# Designing a minibinder against a RelE/ParE family toxin

A tryptophan on a strand near the N terminus is the landmark of this site, with helices alongside that mix hydrophobic and charged side chains. The target is a bacterial RelE/ParE family toxin from a type II toxin-antitoxin system. All structures and binding outcomes here come from computation, not experiment.

Target sequence: MKLTRPVSWIKAARKDFETFPLDVQSDILSALTMVADGVTPGVAKPLKGLDGGVFELALRHRGDAFRAVYALKIDSDIWVLHAFQKKSKHGIKTPLSEINLIRERLRRLQEALR

Starting binder, 87 residues: MDAAAETRRLLRRIEALDREYRGWLDGRIDREPERLRATLLEVLRVSREARGHPEAAEAFDRFFKKYTDFALSPGLFRSDRGDRLDQ

Modelled complex:
Amino acid sequence: MKLTRPVSWIKAARKDFETFPLDVQSDILSALTMVADGVTPGVAKPLKGLDGGVFELALRHRGDAFRAVYALKIDSDIWVLHAFQKKSKHGIKTPLSEINLIRERLRRLQEALR
Amino acid sequence: MDAAAETRRLLRRIEALDREYRGWLDGRIDREPERLRATLLEVLRVSREARGHPEAAEAFDRFFKKYTDFALSPGLFRSDRGDRLDQ
Repeated sequence: MKLTRPVSWIKAARKDFETFPLDVQSDILSALTMVADGVTPGVAKPLKGLDGGVFELALRHRGDAFRAVYALKIDSDIWVLHAFQKKSKHGIKTPLSEINLIRERLRRLQEALR
Repeated sequence: MDAAAETRRLLRRIEALDREYRGWLDGRIDREPERLRATLLEVLRVSREARGHPEAAEAFDRFFKKYTDFALSPGLFRSDRGDRLDQ
């Protein structure tokens, strides 16, 4: 029997994802099908500073960097918490503002699903 | 294989995908989880293959936009559970 987990989206994350170039959307969905099967994609890295089970997918498209953040340990679903374009070429990997947003969404989601 | 032949091959695959999704929406095709997953993987393969072929990429874009909610929902993806968090 094949164990495949559903993928669920924070509404704002899905809306942001839908603004990405279609090639990026397709690549993120491909990575998420691997995650759903229990496989960590090559473009995924654990996101430090959060509880275990939160990962960031890193995609590039024509010099632009795109990120999608998902969590494995909230419930039986895989949750996409955030999607954003990283605009800075000179700096900080994931800006603190994005980390804080992810942390807040994670907290609210865990509270809502209690 | 020449570019025109590859474009025609991709367009036919997109047409087949469109027929599959219409069948699901119309209730003519059962929504078996394994079949839904296999079809999604084909969608994603066609997406990547079409990138070098402008006409096929445009056709894929129209197909993907038409069925995005369905492609994200059935069996693998759920989009509505997170709505409570954006109140």

The binder's second helix lies along the target helix running from Leu22 to Asp37, while its C-terminal loop reaches target Val7, Ile10 and Trp79. Each variant is built on and compared with the baseline, the best design so far. Replacements always refer to the binder.

## p.Leu76Lys

If the binder is given p.Leu76Lys, it is predicted to bind the target worse. Binder Leu76 makes a backbone hydrogen bond with target Val7, and the variant has no reliable pose. Lysine has the same backbone groups, so that bond alone doesn't explain the result.

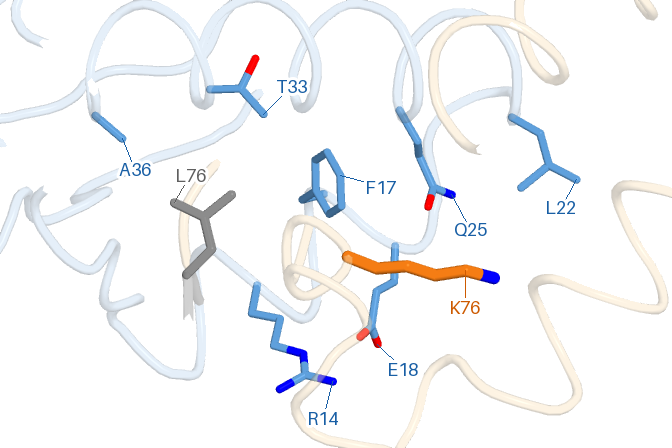
p.Leu76Lys overlaid on the earlier pose near target Phe17, Leu22 and Thr33, with the old side chain gray, the new one orange and target residues blue. Only one of the repeated predictions is pictured each time, with dashes for its possible hydrogen bonds; only those that persist from model to model count as bonds in the text.

## p.Leu44Gln and p.Phe64Tyr

When p.Leu44Gln and p.Phe64Tyr are introduced, the predicted complex is weaker. Binder Leu44 rests against target Ser26, Leu29 and Ser30, and binder Phe64 against target Leu22. The new arrangement is uncertain, but both replacements put polar groups into packing positions, where shedding water may be costly.

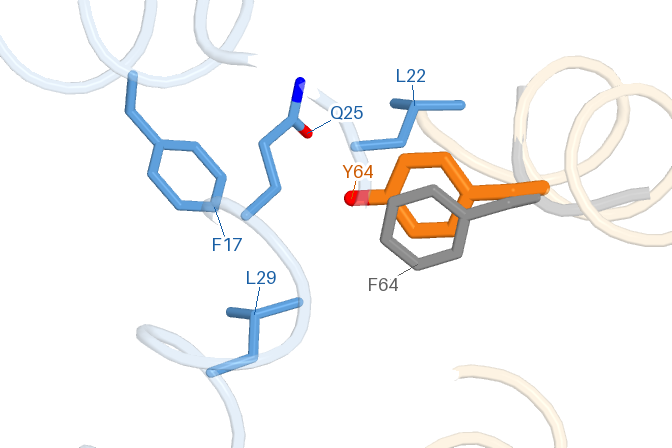
p.Phe64Tyr overlaid on the earlier pose near target Phe17, Leu22, Gln25 and Leu29.

## p.Arg37Leu

With p.Arg37Leu introduced, predicted affinity falls. Binder Arg37 forms a salt bridge with target Asp37, which leucine cannot do. No dependable pose emerges, but the lost charge pair is a plausible cause.

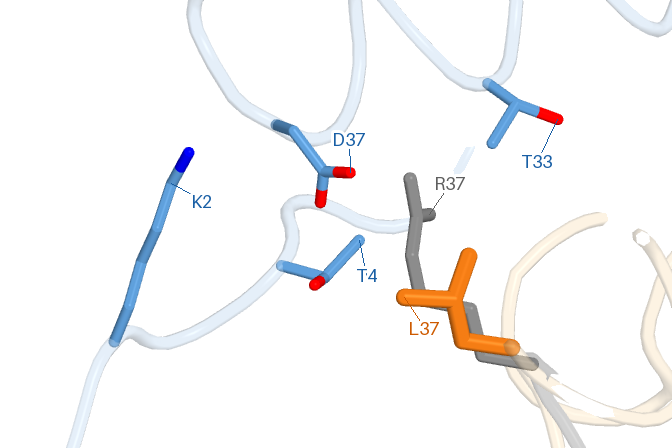
p.Arg37Leu near target Thr33 and Asp37.

## p.Leu40Ser

Given p.Leu40Ser, the binder is expected to bind worse. Binder Leu40 only grazes target Thr33, and the variant's placement is unresolved. So light a contact explains little, though the leucine may also support the binder's own fold.

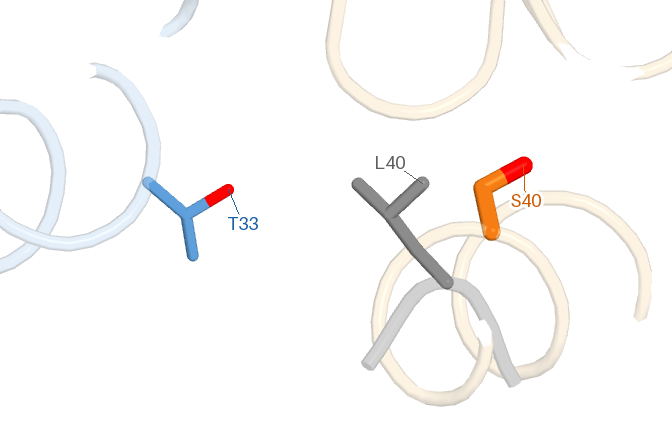
p.Leu40Ser beside target Thr33.

## p.Glu34Asp, p.Arg48Lys, p.Arg51Gln and p.Ser79Tyr

When p.Glu34Asp, p.Arg48Lys, p.Arg51Gln and p.Ser79Tyr go in together, the modelled complex is weaker, with no clear pose. In the baseline, binder Arg51 pairs with target Asp23 and Asp27, while binder Arg48 and Ser79 hydrogen-bond to target Ser30 and Arg14, respectively. Binder Glu34 has no steady partner. Neutralizing position 51 is one suspect among several.

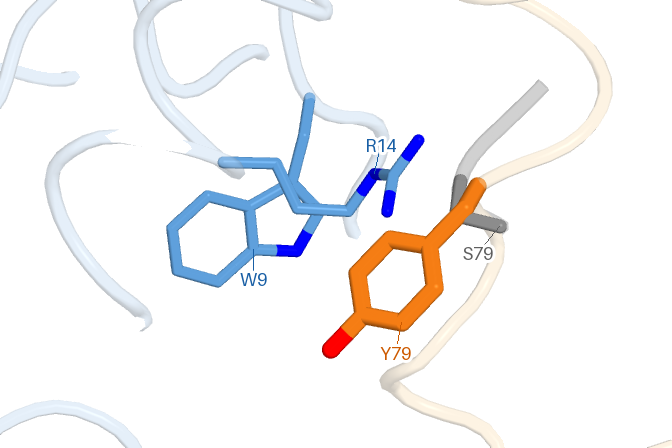
p.Ser79Tyr near target Trp9 and Arg14.

## p.Gly23Glu and p.Leu44Val

With p.Gly23Glu and p.Leu44Val, computed affinity drops. Binder Gly23, in the first helix, makes no lasting target contact. Valine is shorter than leucine and less comfortable in a helix, so it may fit poorly against target Leu29, though the pose is too uncertain to tell.

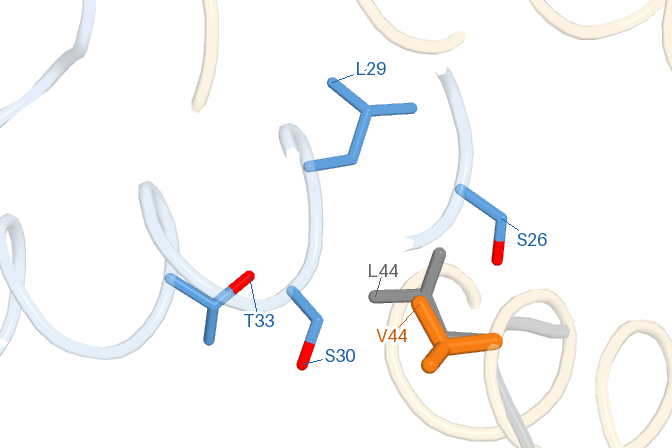
p.Leu44Val facing target Ser26, Leu29, Ser30 and Thr33.

## p.Leu44Arg and p.Leu72Ile

If the binder carries p.Leu44Arg and p.Leu72Ile, it is predicted to bind worse. Both original leucines touch target Leu29, and the variant cannot be placed reliably. A charge beside that hydrophobic residue could be responsible, as could isoleucine's different branching.

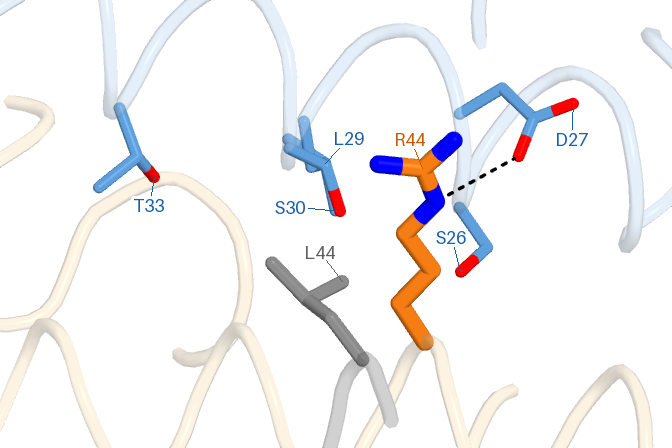
p.Leu44Arg near target Ser26, Asp27, Leu29 and Ser30.

## p.Leu44His, p.Leu76Met, p.Phe77Ile and p.Arg78Lys

When p.Leu44His, p.Leu76Met, p.Phe77Ile and p.Arg78Lys are combined, the predicted complex is much weaker and its geometry doubtful. Beyond the contacts of binder Leu44 and Leu76, this puts at risk binder Phe77's packing on target Val7, Leu29 and Leu32, and binder Arg78's salt bridge with target Asp77. Disturbing helix and loop together may explain the size of the drop.

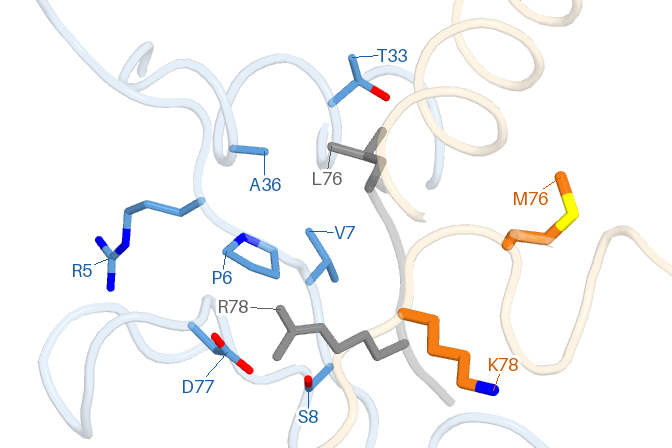
p.Arg78Lys and p.Leu76Met near target Pro6, Val7 and Asp77.

## p.Arg51Leu and p.Arg78Gln

With p.Arg51Leu and p.Arg78Gln, predicted affinity falls. Binder Arg51 pairs with target Asp23 and Asp27, and binder Arg78 with target Asp77. No trustworthy pose remains, but neither new side chain can balance an aspartate's charge.

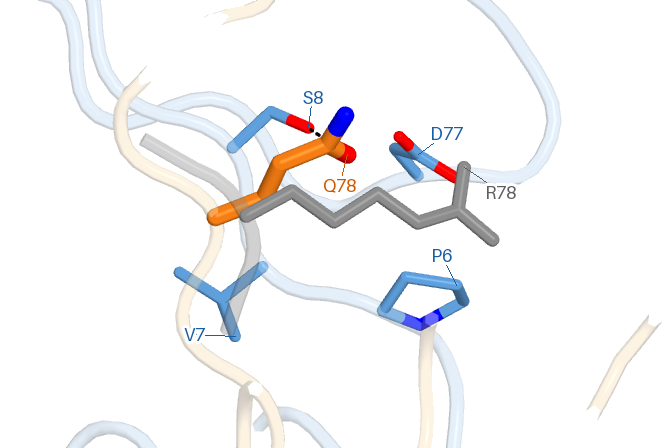
p.Arg78Gln near target Pro6, Val7, Ser8 and Asp77.

## p.Leu41Val and p.Leu85Tyr

Give the binder p.Leu41Val and p.Leu85Tyr, and it is expected to bind worse. Binder Leu41 leans on target Thr33, and binder Leu85 on target Ile10 and Leu109. With the new pose unsettled, either valine's shorter reach or tyrosine's hydroxyl in a hydrophobic patch could be the cause.

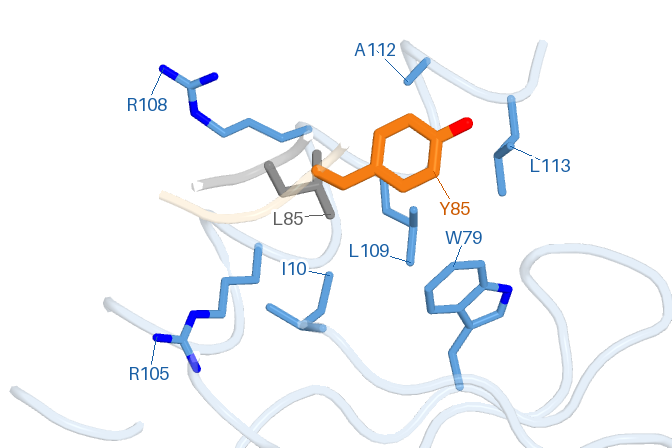
p.Leu85Tyr near target Ile10, Trp79, Leu109 and Ala112.

## p.Leu25Val

When p.Leu25Val is introduced, the predicted complex is tighter, and this becomes the baseline. Neither residue at this first-helix position keeps contact with the target, and binder Leu72 actually loses its packing on target Leu29. The contacts don't explain the gain, which may reflect repacking inside the binder.

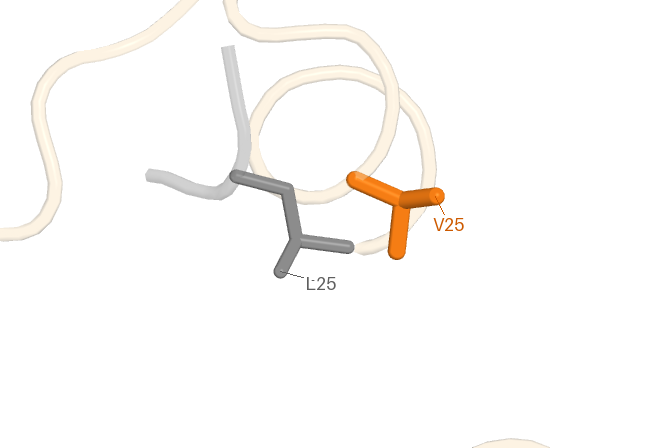
p.Leu25Val, with no target residue close enough to draw.

## p.Met1Ser, p.Ala38Glu, p.Ser47Gly and p.Arg84Leu

With p.Met1Ser, p.Ala38Glu, p.Ser47Gly and p.Arg84Leu, computed affinity falls. Binder Leu84 gains packing on target Leu113, and binder Leu85 on target Ile10 and Arg108, while binder positions 1 and 38 stay out of contact. However, glycine gives up binder Ser47's hydrogen bond to target Ser26 and may loosen the helix, perhaps outweighing those gains.

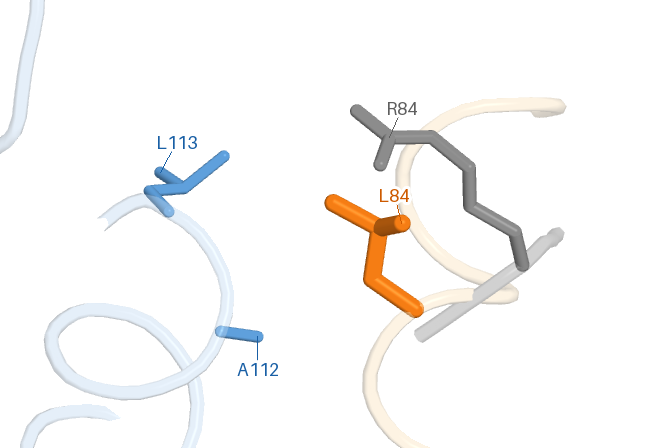
p.Arg84Leu beside target Ala112 and Leu113.

## p.Phe77Ser, p.Arg78Phe, p.Ser79Asn and p.Leu85Lys

If the binder is given p.Phe77Ser, p.Arg78Phe, p.Ser79Asn and p.Leu85Lys, it is predicted to bind far worse. In this baseline, binder Phe77 covers target Val7, binder Arg78 pairs with target Asp77, and binder Leu85 meets target Trp79 and Leu109. Binder Ser79 makes only glancing contact. The variant has no convincing pose, plausibly because hydrophobic groups turn polar while a charged one turns hydrophobic.

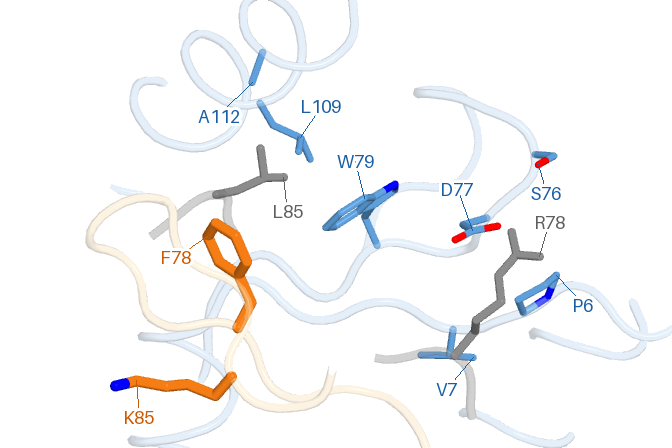
p.Arg78Phe and p.Leu85Lys overlaid on the earlier pose near target Val7, Asp77, Trp79 and Leu109.

## p.Ser47Arg

When p.Ser47Arg is introduced, the modelled complex is far weaker, with no settled pose. Binder Ser47 hydrogen-bonds to target Ser26. Target Asp23 and Asp27 are nearby, but there may simply be no room for arginine between the helices.

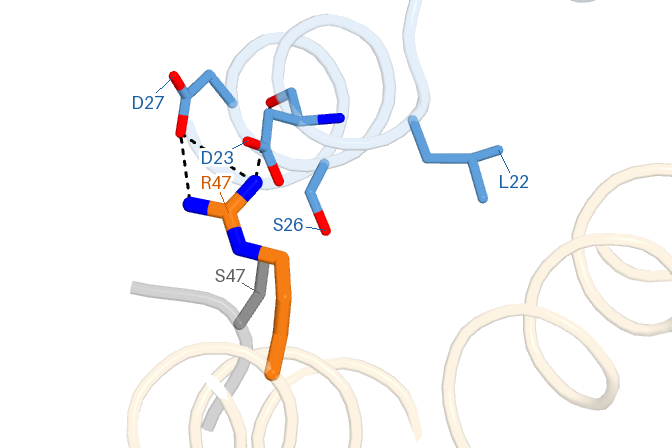
p.Ser47Arg near target Leu22, Asp23, Ser26 and Asp27.

## p.Arg37Lys and p.Ser47Ala

With p.Arg37Lys and p.Ser47Ala, predicted affinity declines. Binder Lys37 keeps the salt bridge to target Asp37, but binder Ala47 merely brushes target Ser26. New contacts, including a hydrogen bond from binder Arg51 to that serine, apparently don't compensate. Glycine, arginine and alanine all lack the small hydroxyl-bearing side chain of binder Ser47, suggesting it matters, though lysine may contribute here.

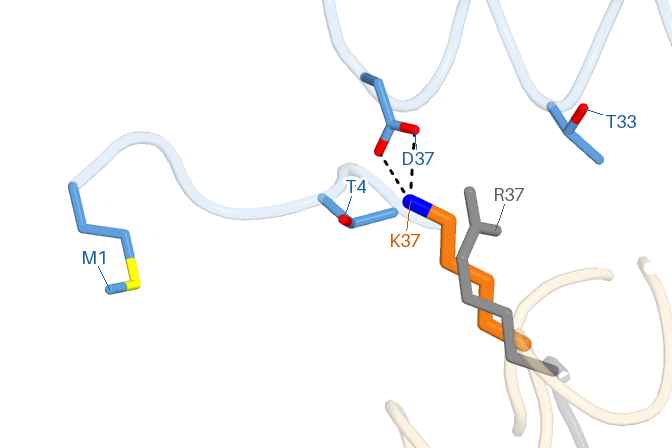
p.Arg37Lys near target Thr33 and Asp37.

## p.Gly82Phe

Given p.Gly82Phe, the binder is expected to bind worse. Binder Gly82 lightly touches target Trp9, Ile10, Lys11 and Trp79. Phenylalanine packs against target Trp9 and Arg14, and binder Leu72 regains target Leu29. The added packing doesn't account for a loss, so the loop may need glycine's flexibility or close approach.

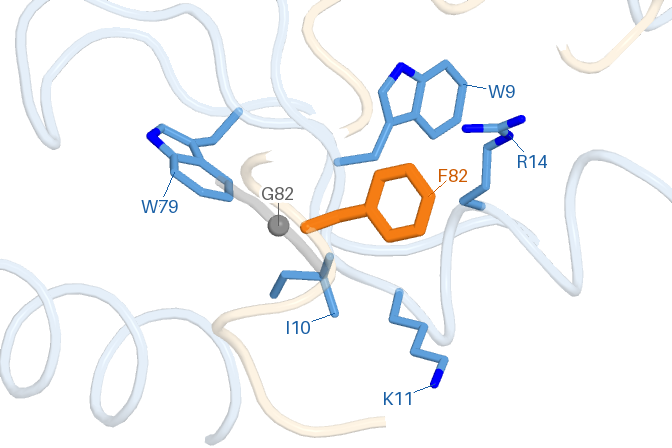
p.Gly82Phe near target Trp9, Ile10, Lys11, Arg14 and Trp79.

## p.Leu11Arg, p.Asp69Ser, p.Leu76Ile and p.Leu85Phe

When p.Leu11Arg, p.Asp69Ser, p.Leu76Ile and p.Leu85Phe are introduced, the predicted complex is tighter, and all four carry forward. Where binder Leu85 met target Trp79 and Leu109, Phe85 covers target Ile10, Leu109 and Ala112. The backbones of binder Phe85 and Gly82 now hydrogen-bond with that of target Lys11, and binder Gln87's backbone bonds to target Arg105.

Binder Ile76 gains a backbone bond with target Val7 as binder Arg78 loses its own. Binder Ser69 removes a negative charge near target Glu18, and binder Arg11 has no steady contact. A better-seated loop and less repulsion are both plausible, but no replacement can take sole credit.

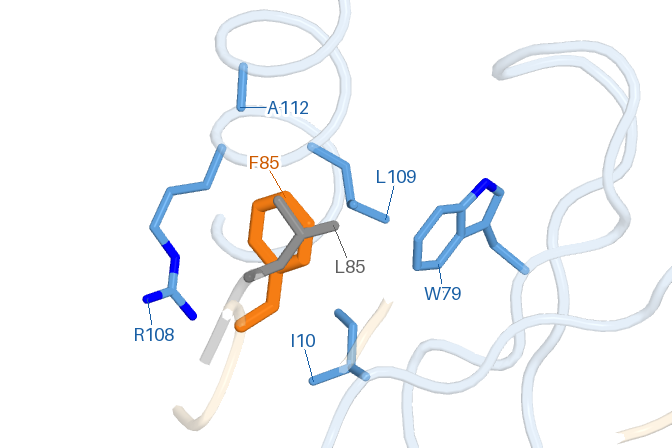
p.Leu85Phe near target Ile10, Trp79, Leu109 and Ala112.

## p.Leu44Ala, p.Arg48Thr, p.Ile76Val and p.Gln87Glu

With p.Leu44Ala, p.Arg48Thr, p.Ile76Val and p.Gln87Glu, computed affinity falls sharply and the pose becomes unreliable. Shortening binder Leu44 and Arg48 probably sacrifices packing on target Leu29 and the hydrogen bond to target Ser30. Binder Ile76 and Gln87 bond through their backbones, so those replacements are harder to interpret.

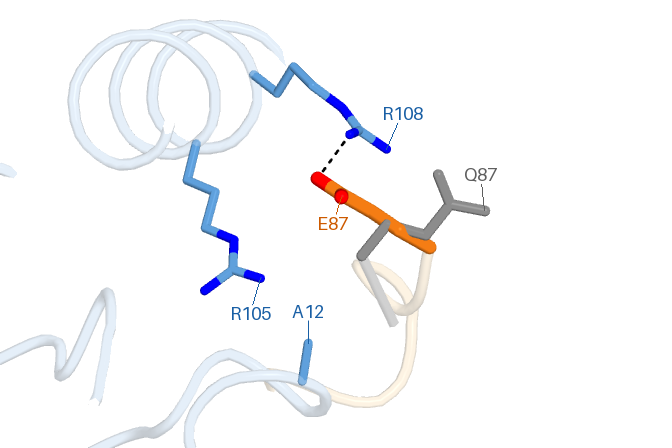
p.Gln87Glu near target Ala12, Arg105 and Arg108.

## p.Lys66Glu and p.Thr68Val

If the binder is given p.Lys66Glu and p.Thr68Val, it is predicted to bind far better, and both are kept. In the third helix, binder position 66 stays out of contact, while Val68 skims target Leu29 as well as Gln25, which threonine already grazed. Trading a hydroxyl for a methyl may suit that leucine.

Elsewhere, binder Arg78 gains packing on target Trp9 and Arg14, and binder Asp86 pairs with target Lys11. Binder Phe77 leaves target Val7 and Leu29, and binder Phe64 leaves target Gln25. The direct changes look too small for such a gain, so the benefit may be indirect.

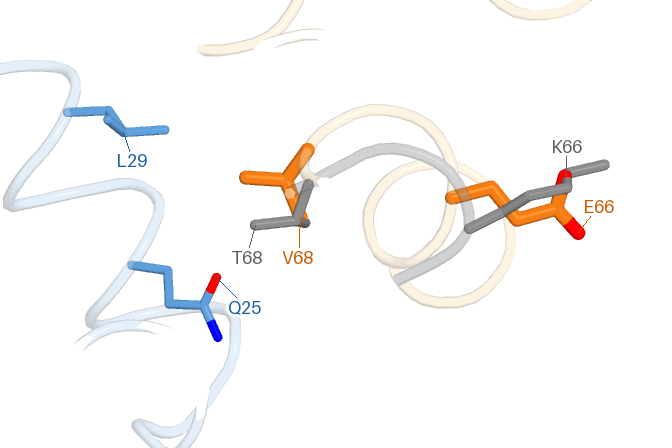
p.Thr68Val and p.Lys66Glu, with target Gln25 and Leu29.

## The resulting design

The best design overall carries p.Leu11Arg, p.Leu25Val, p.Lys66Glu, p.Thr68Val, p.Asp69Ser, p.Leu76Ile and p.Leu85Phe. It is predicted to bind far better than the start, with a confidently modelled interface.

Final sequence: MDAAAETRRLRRRIEALDREYRGWVDGRIDREPERLRATLLEVLRVSREARGHPEAAEAFDRFFKEYVSFALSPGIFRSDRGDRFDQ

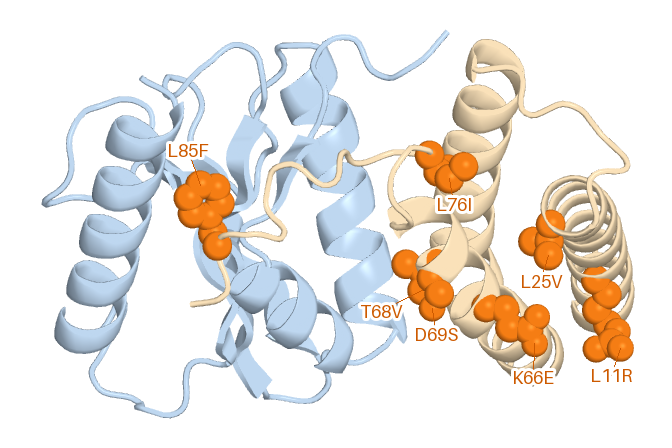
The final complex, with the target pale blue, the binder pale orange and side chains that differ from the start as orange spheres.

## What this target wants

Along the target helix, the predictions favor binder leucines at 41 and 44 against target Thr33 and Leu29, with a small hydrogen-bonding serine at 47 facing target Ser26. Binder arginines at 37, 48 and 51 meet target Asp37, Ser30 and the Asp23/Asp27 pair, respectively. In the final model, binder Phe64 covers target Leu22, and binder Leu72 packs against target Trp9 and Phe17.

In the binder's loop, the predictions favor glycine at 82 and a hydrophobic residue at 85, here phenylalanine, against target Ile10, Leu109 and Ala112. Complementary charges surround them: binder Arg81 meets target Asp75 and Asp77, binder Asp83 meets target Arg14, and binder Asp86 meets target Lys11.

The predictions argue against bulk at binder positions 47 and 82, lysine at 76, serine at 40, and losing the charge at 37. Every variant replacing binder Leu44 or Arg51 also fares worse, although always with other replacements present. Extra contacts alone don't ensure a better prediction, and positions with little or no target contact are worth exploring.